Scientist: A threonine on a helix sits at the heart of this site on the iron dependent repressor from Eubacteriales, and a nanobody's loops gather around it.

The target sequence is MANRIALTAANIRYLLALKTLEKEGAGTRSVDIASSLGLSKPSVHNMMNTFTEMGLVSKNAYGAAFLTELGNETANRYVRYYDSVEGLLKGSFPGAGDVGSATCYLLAEMPEASLEALCRRTEAGKAE

The starting nanobody is QVQLVESGGGLVQPGGSLRLSCAASGINIYHALAGWYRQAPGKQRELVARSRIYGPTTYADSVKGRFTISRDNDKSTVYLQMNSLKPEDTAVYYCNIRYISRSSGSSAESWGQGTQVTVSS

In silico complex, binder last:
């Protein structure tokens, strides 16, 4: 898909974190985002503007933020990618300890088609 | 199937320490919002501590400086170190994890069964 969104490692971290805050139908207020994610008010505004420009987030009339359909789809894809890549890194570098940062950078730098192909091989149950 | 198993509760004297553990299975807790809540008899459940791997930790004012939440993502376990315990800390302590459900694609929330902490006066 030519319209797949290019995400930085920070975008991936915060998108997945934001996804965990949403409750069905309720949205999330900016003050709750700031307190839950440890971001200053200006940083929350910058992050939300970035996600809005990408089409991942929208706001209702009361200022609560919602992940759009694209935002939810993107988050769901990237949680799958994260789990697959983290597994490979832990398997390939068993003494490395926490590979979470490296995983997110790898996700940001790899073509999404390559990430998707990896997940399909793993999910086929023939993982190796 | 997400399962949360708390352990580490018990009876302790005022000023003592306990370490609670919450072992999570069926999820990768790296992106999860993990926390500890407590409920004393006849009271509402209240937040004690909540954290993410890459954000600040939130503590209730009544426990700041005495309690520390931590996690070991490789073991899928969340901890609550409780120092300088007071009788008012007596409660059932619950682990709570909010995560992205791989089966539904929605955020989800799971609670443990709870572990009793009793601080005798």
């Amino acid at each position: 898909m030519a319209n797949r969104i290019a995400l930085t490692a920070a975008n991936i971290r915060y998108l997945l974190a934001l996804k965990t805050l949403e409750k069905e139908g309720a949205g999330t207020r900016s003050v709750d985002i700031a307190s839950s994610l440890g971001l200053s008010k200006p940083s929350v505004h910058n992050m939300m503007n970035t996600f809005t420009e990408m089409g991942l987030v929208s706001k209702n009339a009361y200022g609560a933020a919602f992940l759009t359909e694209l935002g939810n789809e993107t988050a769901n894809r990237y949680v799958r990618y994260y789990d697959s890549v983290e597994g490979l890194l832990k398997g390939s570098f068993p003494g490395a300890g926490d590979v979470g940062s490296a995983t997110c950078y790898l996700l940001a730098e790899m073509p999404e088609a390559s990430l998707e192909a990896l997940c399909r091989r793993t999910e086929a149950g023939k993982a190796e | 199937q997400v399962q949360l198993v708390e352990s580490g509760g018990g009876l302790v004297q005022p000023g003592g320490s306990l370490r609670l553990s919450c072992a999570a299975s069926g999820i990768n807790i790296y992106h999860a919002l993990a926390g500890w809540y407590r409920q004393a008899p006849g009271k509402q459940r209240e937040l004690v501590a909540r954290s993410r791997i890459y954000g600040p930790t939130t503590y209730a004012d009544s426990v700041k400086g005495r309690f520390t939440i931590s996690r070991d993502n490789d073991k899928s376990t969340v901890y609550l170190q409780m120092n300088s315990l007071k009788p008012e800390d007596t409660a059932v302590y619950y682990c709570n994890i909010r995560y992205i459900s791989r089966s539904s694609g929605s955020s989800a929330e799971s609670w443990g069964q709870g572990t009793q902490v009793t601080v005798s006066s």

Colleague: That threonine is the target's T20, with both chains numbered sequentially, not by an antibody scheme. Every structure and outcome here is computed, with no experimental check.

Scientist: Comment on whether the nanobody edit Y30F favours or disfavours binding.

Colleague: It strongly disfavours predicted binding. In CDR1, Y30 rests against the target's Y82 and G100, but the variant cannot be placed reliably. Only a hydroxyl is lost, and these contacts don't explain why that matters.

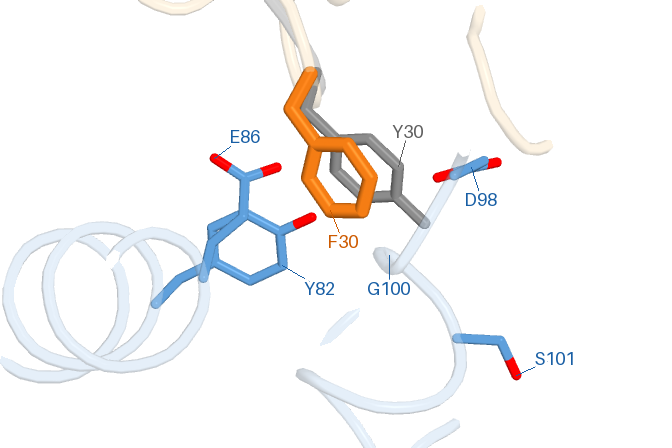
Y30F near the target's Y82 and G100, with the old side chain gray, the new one orange and target residues blue. Only one of the repeated predictions is pictured each time, with dashes for its possible hydrogen bonds; the text counts only contacts that most of the models share.

Scientist: Is binding diminished in the I100D variant?

Colleague: Yes, greatly diminished in the prediction, with no dependable pose. I100 in CDR3 nestles among the target's L16, K19, T20 and V79. Aspartate probably pays heavily for putting a charge into that largely greasy patch.

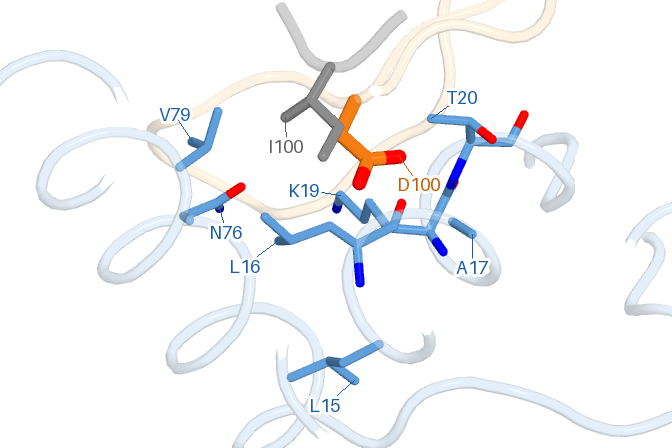
I100D with the target's L16, K19, T20 and V79.

Scientist: Would ordering L33Y give me a better binder than I have now?

Colleague: No, a much worse predicted binder, with an uncertain placement. L33 in CDR1 only grazes the target's T20, L21 and S36, but there may be no room for a ring.

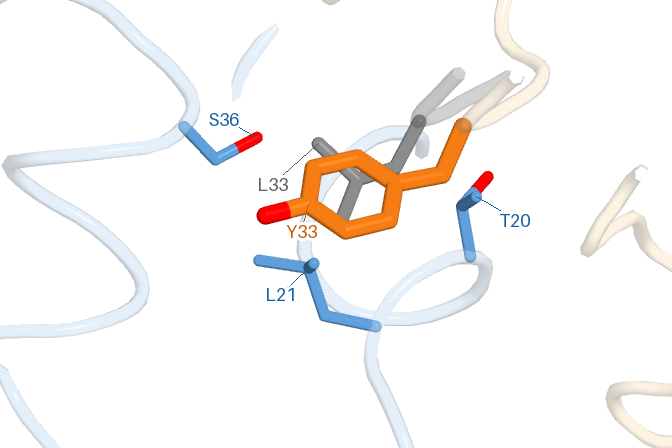
L33Y with the target's T20, L21 and S36.

Scientist: Is G105S harmful or helpful?

Colleague: Very harmful, apparently, as no convincing complex is predicted. The backbone of G105 in CDR3 hydrogen-bonds to the target's K19 and N76. That approach may need glycine's small size or unusual backbone angles.

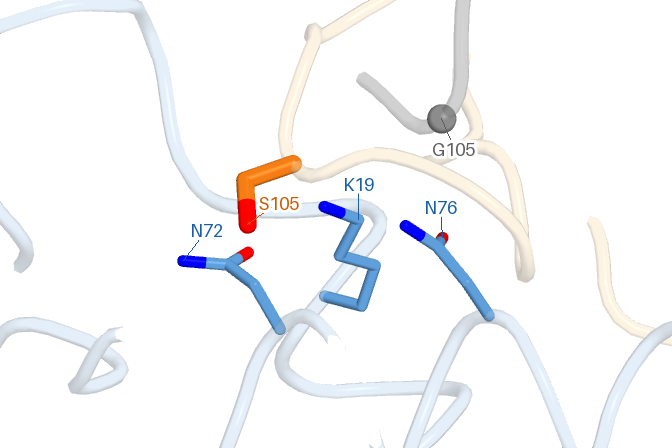
G105S with the target's K19 and N76.

Scientist: Tell me whether H31F leaves the nanobody binding better or worse.

Colleague: Better, as modelled, so it becomes the parent sequence that later edits build on. H31 in CDR1 touches the target's L16 and Y82. Phenylalanine keeps both, reaches R13 and makes a backbone hydrogen bond to T20. A nonpolar ring plausibly suits those neighbours better. Elsewhere, the nanobody's Y54 gains a backbone bond to the target's L37, and its R102 moves away from the like charge of the target's R80.

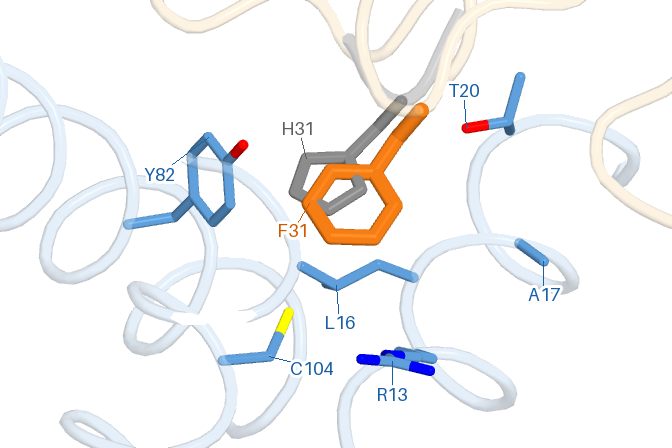
H31F with the target's R13, L16, T20 and Y82.

Scientist: Would you expect R102F to loosen the hold on the target?

Colleague: Yes, I expect it to loosen greatly, and no clear pose emerges. R102 in CDR3 lies against the target's V79 and forms a salt bridge with D83. Phenylalanine cannot replace that charge pairing, which is the likely cost.

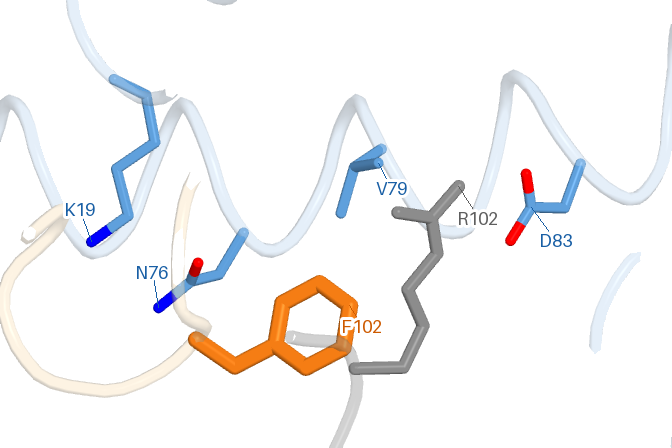
R102F with the target's V79 and D83.

Scientist: With F31 in place, does L33Y favour or disfavour binding?

Colleague: It strongly disfavours computed binding, again without a trustworthy pose. L33 now sits against the target's T20 and L21, where tyrosine could crowd the fit.

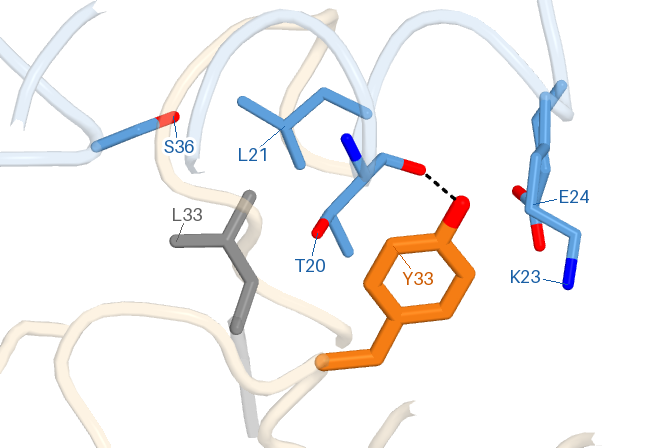
L33Y with the target's T20, L21 and nearby S36.

Scientist: Does G105P diminish binding?

Colleague: Yes, sharply, the prediction says, leaving the placement unresolved. The G105 backbone bonds to the target's K19 in this parent. Proline stiffens the loop and lacks an amide hydrogen, though serine's result suggests that simply losing glycine is the trouble.

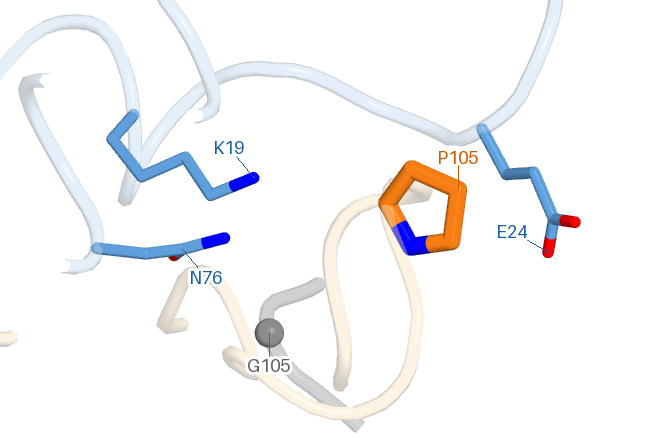
G105P with the target's K19 and N76.

Scientist: Would ordering F31V give me a better binder?

Colleague: No, a far worse one by prediction, with no settled pose. F31 spans the target's R13, L16 and Y82. Valine is nonpolar too, but short and branched, so this spot seems to need a ring's reach.

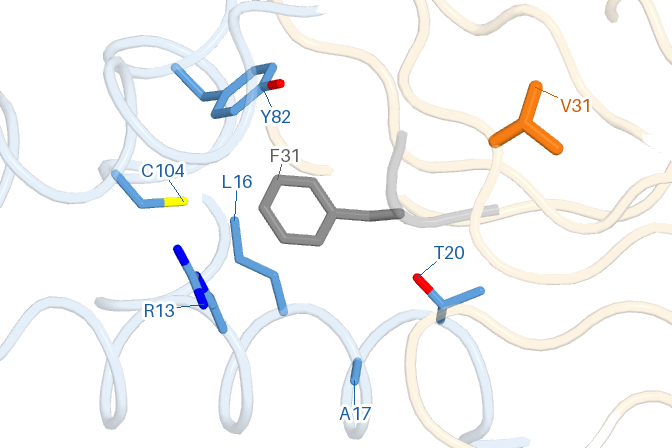
F31V with the target's R13, L16 and Y82.

Scientist: Does Y99I harm or help?

Colleague: It is predicted to harm badly, and the variant has no reliable placement. Y99 in CDR3 merely brushes the target's T20, so its contacts don't explain this. It might support the loop's shape.

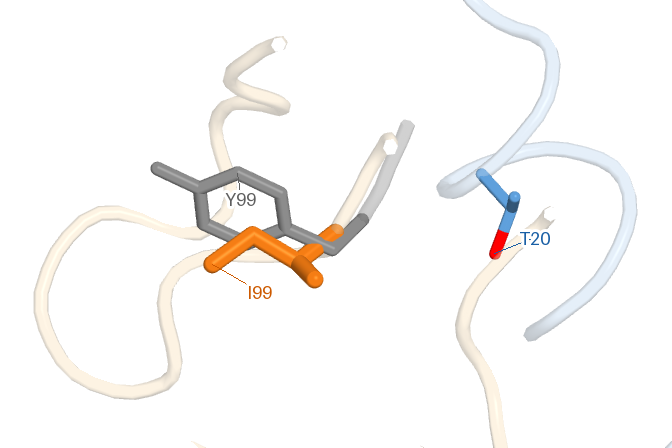
Y99I with the target's T20.

Scientist: Does Y54M bind better or worse than the parent sequence?

Colleague: Neither; predicted binding looks about equal, so the parent stays. Y54 in CDR2 lies among the target's R13, Y14, L37 and L39, with hydrogen bonds to the backbones of R13 and L37. Methionine loses the R13 bond and the L37 packing but keeps the rest, so a ring seems optional.

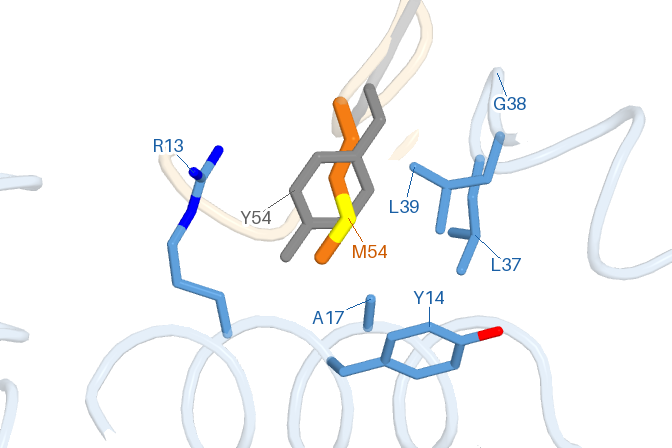
Y54M with the target's R13, Y14, L37 and L39.

Scientist: Would you expect R98Y to loosen the hold?

Colleague: Yes, the modelled hold loosens drastically, and the pose is in doubt. R98 in CDR3 hydrogen-bonds to the backbone of the target's T20 and E22, where a helix ends, and leans on T20 and K23. Tyrosine probably cannot match arginine's spread of donors for those carbonyls.

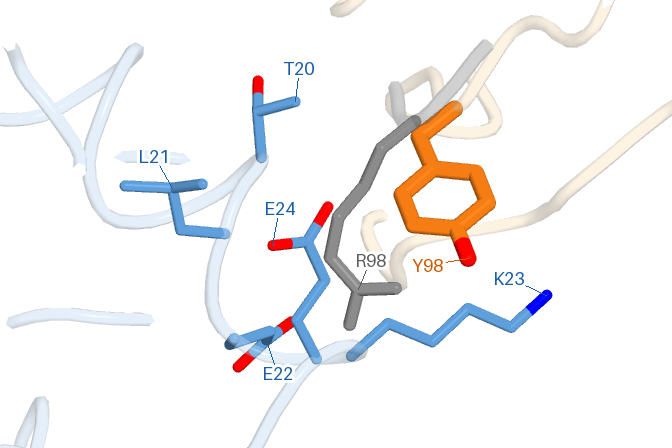
R98Y with the target's T20, E22 and K23.

Scientist: Comment on whether N28S favours or disfavours binding.

Colleague: It favours predicted binding and joins H31F in the parent sequence. At this CDR1 position, both asparagine and serine hydrogen-bond to the target's E86. The gains lie elsewhere: the nanobody's F31 reaches the target's C104, while its I53 and G55 make backbone bonds to the target's R13 and L37, respectively. The shorter side chain may let the loops settle closer.

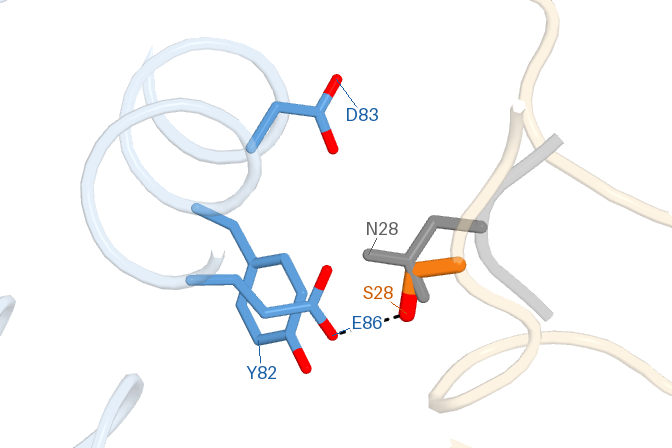
N28S with the target's Y82, D83 and E86.

Scientist: Is binding diminished in the Y54F variant?

Colleague: No, it is computed to be about the same, and the parent keeps tyrosine. Phenylalanine loses the hydrogen bond Y54 now makes to the backbone of the target's Y14. It still touches R13, Y14, L37 and L39, and adds A17. As with methionine, nonpolar bulk appears sufficient.

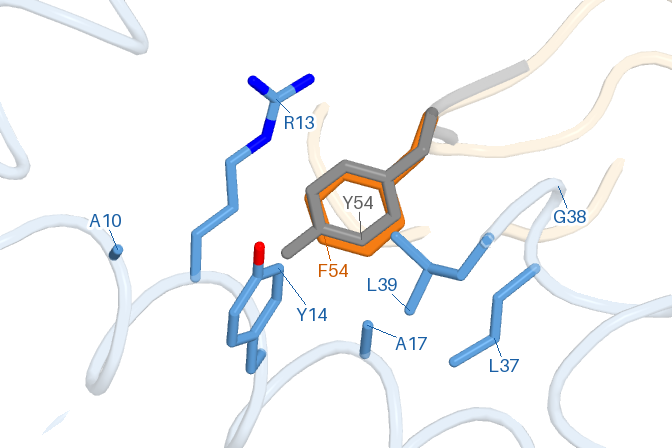
Y54F with the target's R13, Y14, A17, L37 and L39.

Scientist: Would ordering Y54K get me a better binder?

Colleague: No, a worse predicted binder. Lysine gives up tyrosine's packing and hydrogen bonds and only skims the target's L37 and G38. The nanobody's R52 also loses its contact with those residues. A positive charge probably sits poorly among leucines and beside the target's R13.

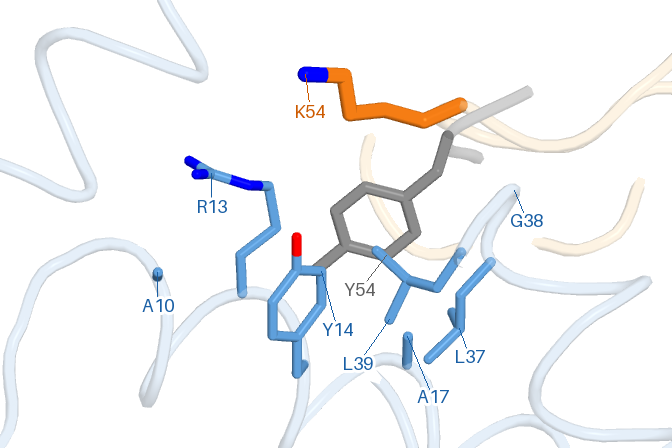
Y54K with the target's R13, L37, G38 and L39.

Scientist: With S28 also present, is L33Y harmful or helpful?

Colleague: Very harmful, according to the prediction. Tyrosine trades leucine's contacts with the target's T20 and L21 for one with S36. The nanobody's Y54 loses its bond to the target's Y14, and its G55 loses backbone bonds to the target's L37 and G38. The ring may push CDR2 away, consistent with crowding in the earlier parents.

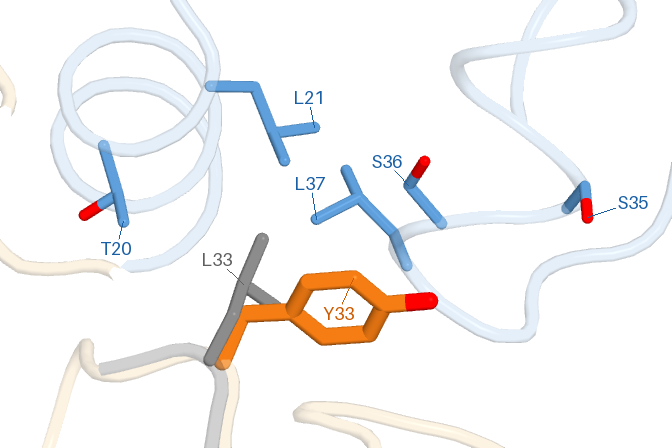
L33Y with the target's T20, L21, S36 and L37.

Scientist: Which design comes out best overall?

Colleague: N28S+H31F, which is predicted to bind far better than the start, with moderate confidence in its interface.

Its sequence is QVQLVESGGGLVQPGGSLRLSCAASGISIYFALAGWYRQAPGKQRELVARSRIYGPTTYADSVKGRFTISRDNDKSTVYLQMNSLKPEDTAVYYCNIRYISRSSGSSAESWGQGTQVTVSS

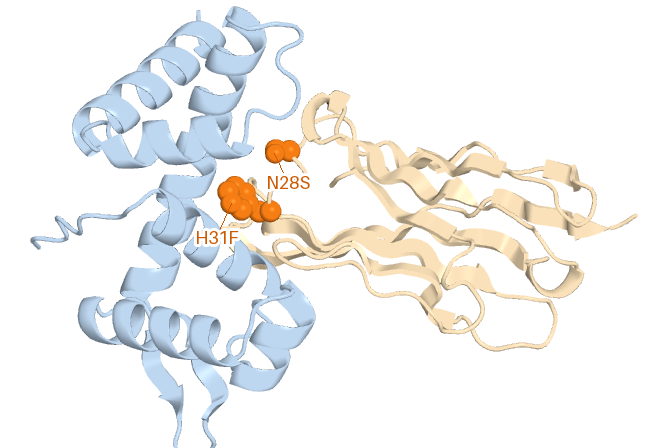
The whole final complex, with the target pale blue, the nanobody pale orange and the side chains changed by N28S+H31F as orange spheres.

Scientist: So what does this target want from a binder?

Colleague: The predictions favour nonpolar side chains along the helix carrying the target's T20: phenylalanine at nanobody position 31 against L16 and Y82, leucine at 33 by L21, and isoleucine at 100 between L16 and V79. Position 54 accepts tyrosine, phenylalanine or methionine near the target's Y14 and L39.

Around that core, they favour serine at 28 for the target's E86, arginine at 98 for the backbone of T20 and E22, arginine at 102 for D83, and glycine at 105 beside K19. The tyrosines at 30 and 99 are worth keeping, though the reasons are unclear. Avoid aspartate at 100, lysine at 54, valine at 31, tyrosine at 33, rings in place of those arginines, and serine or proline at 105.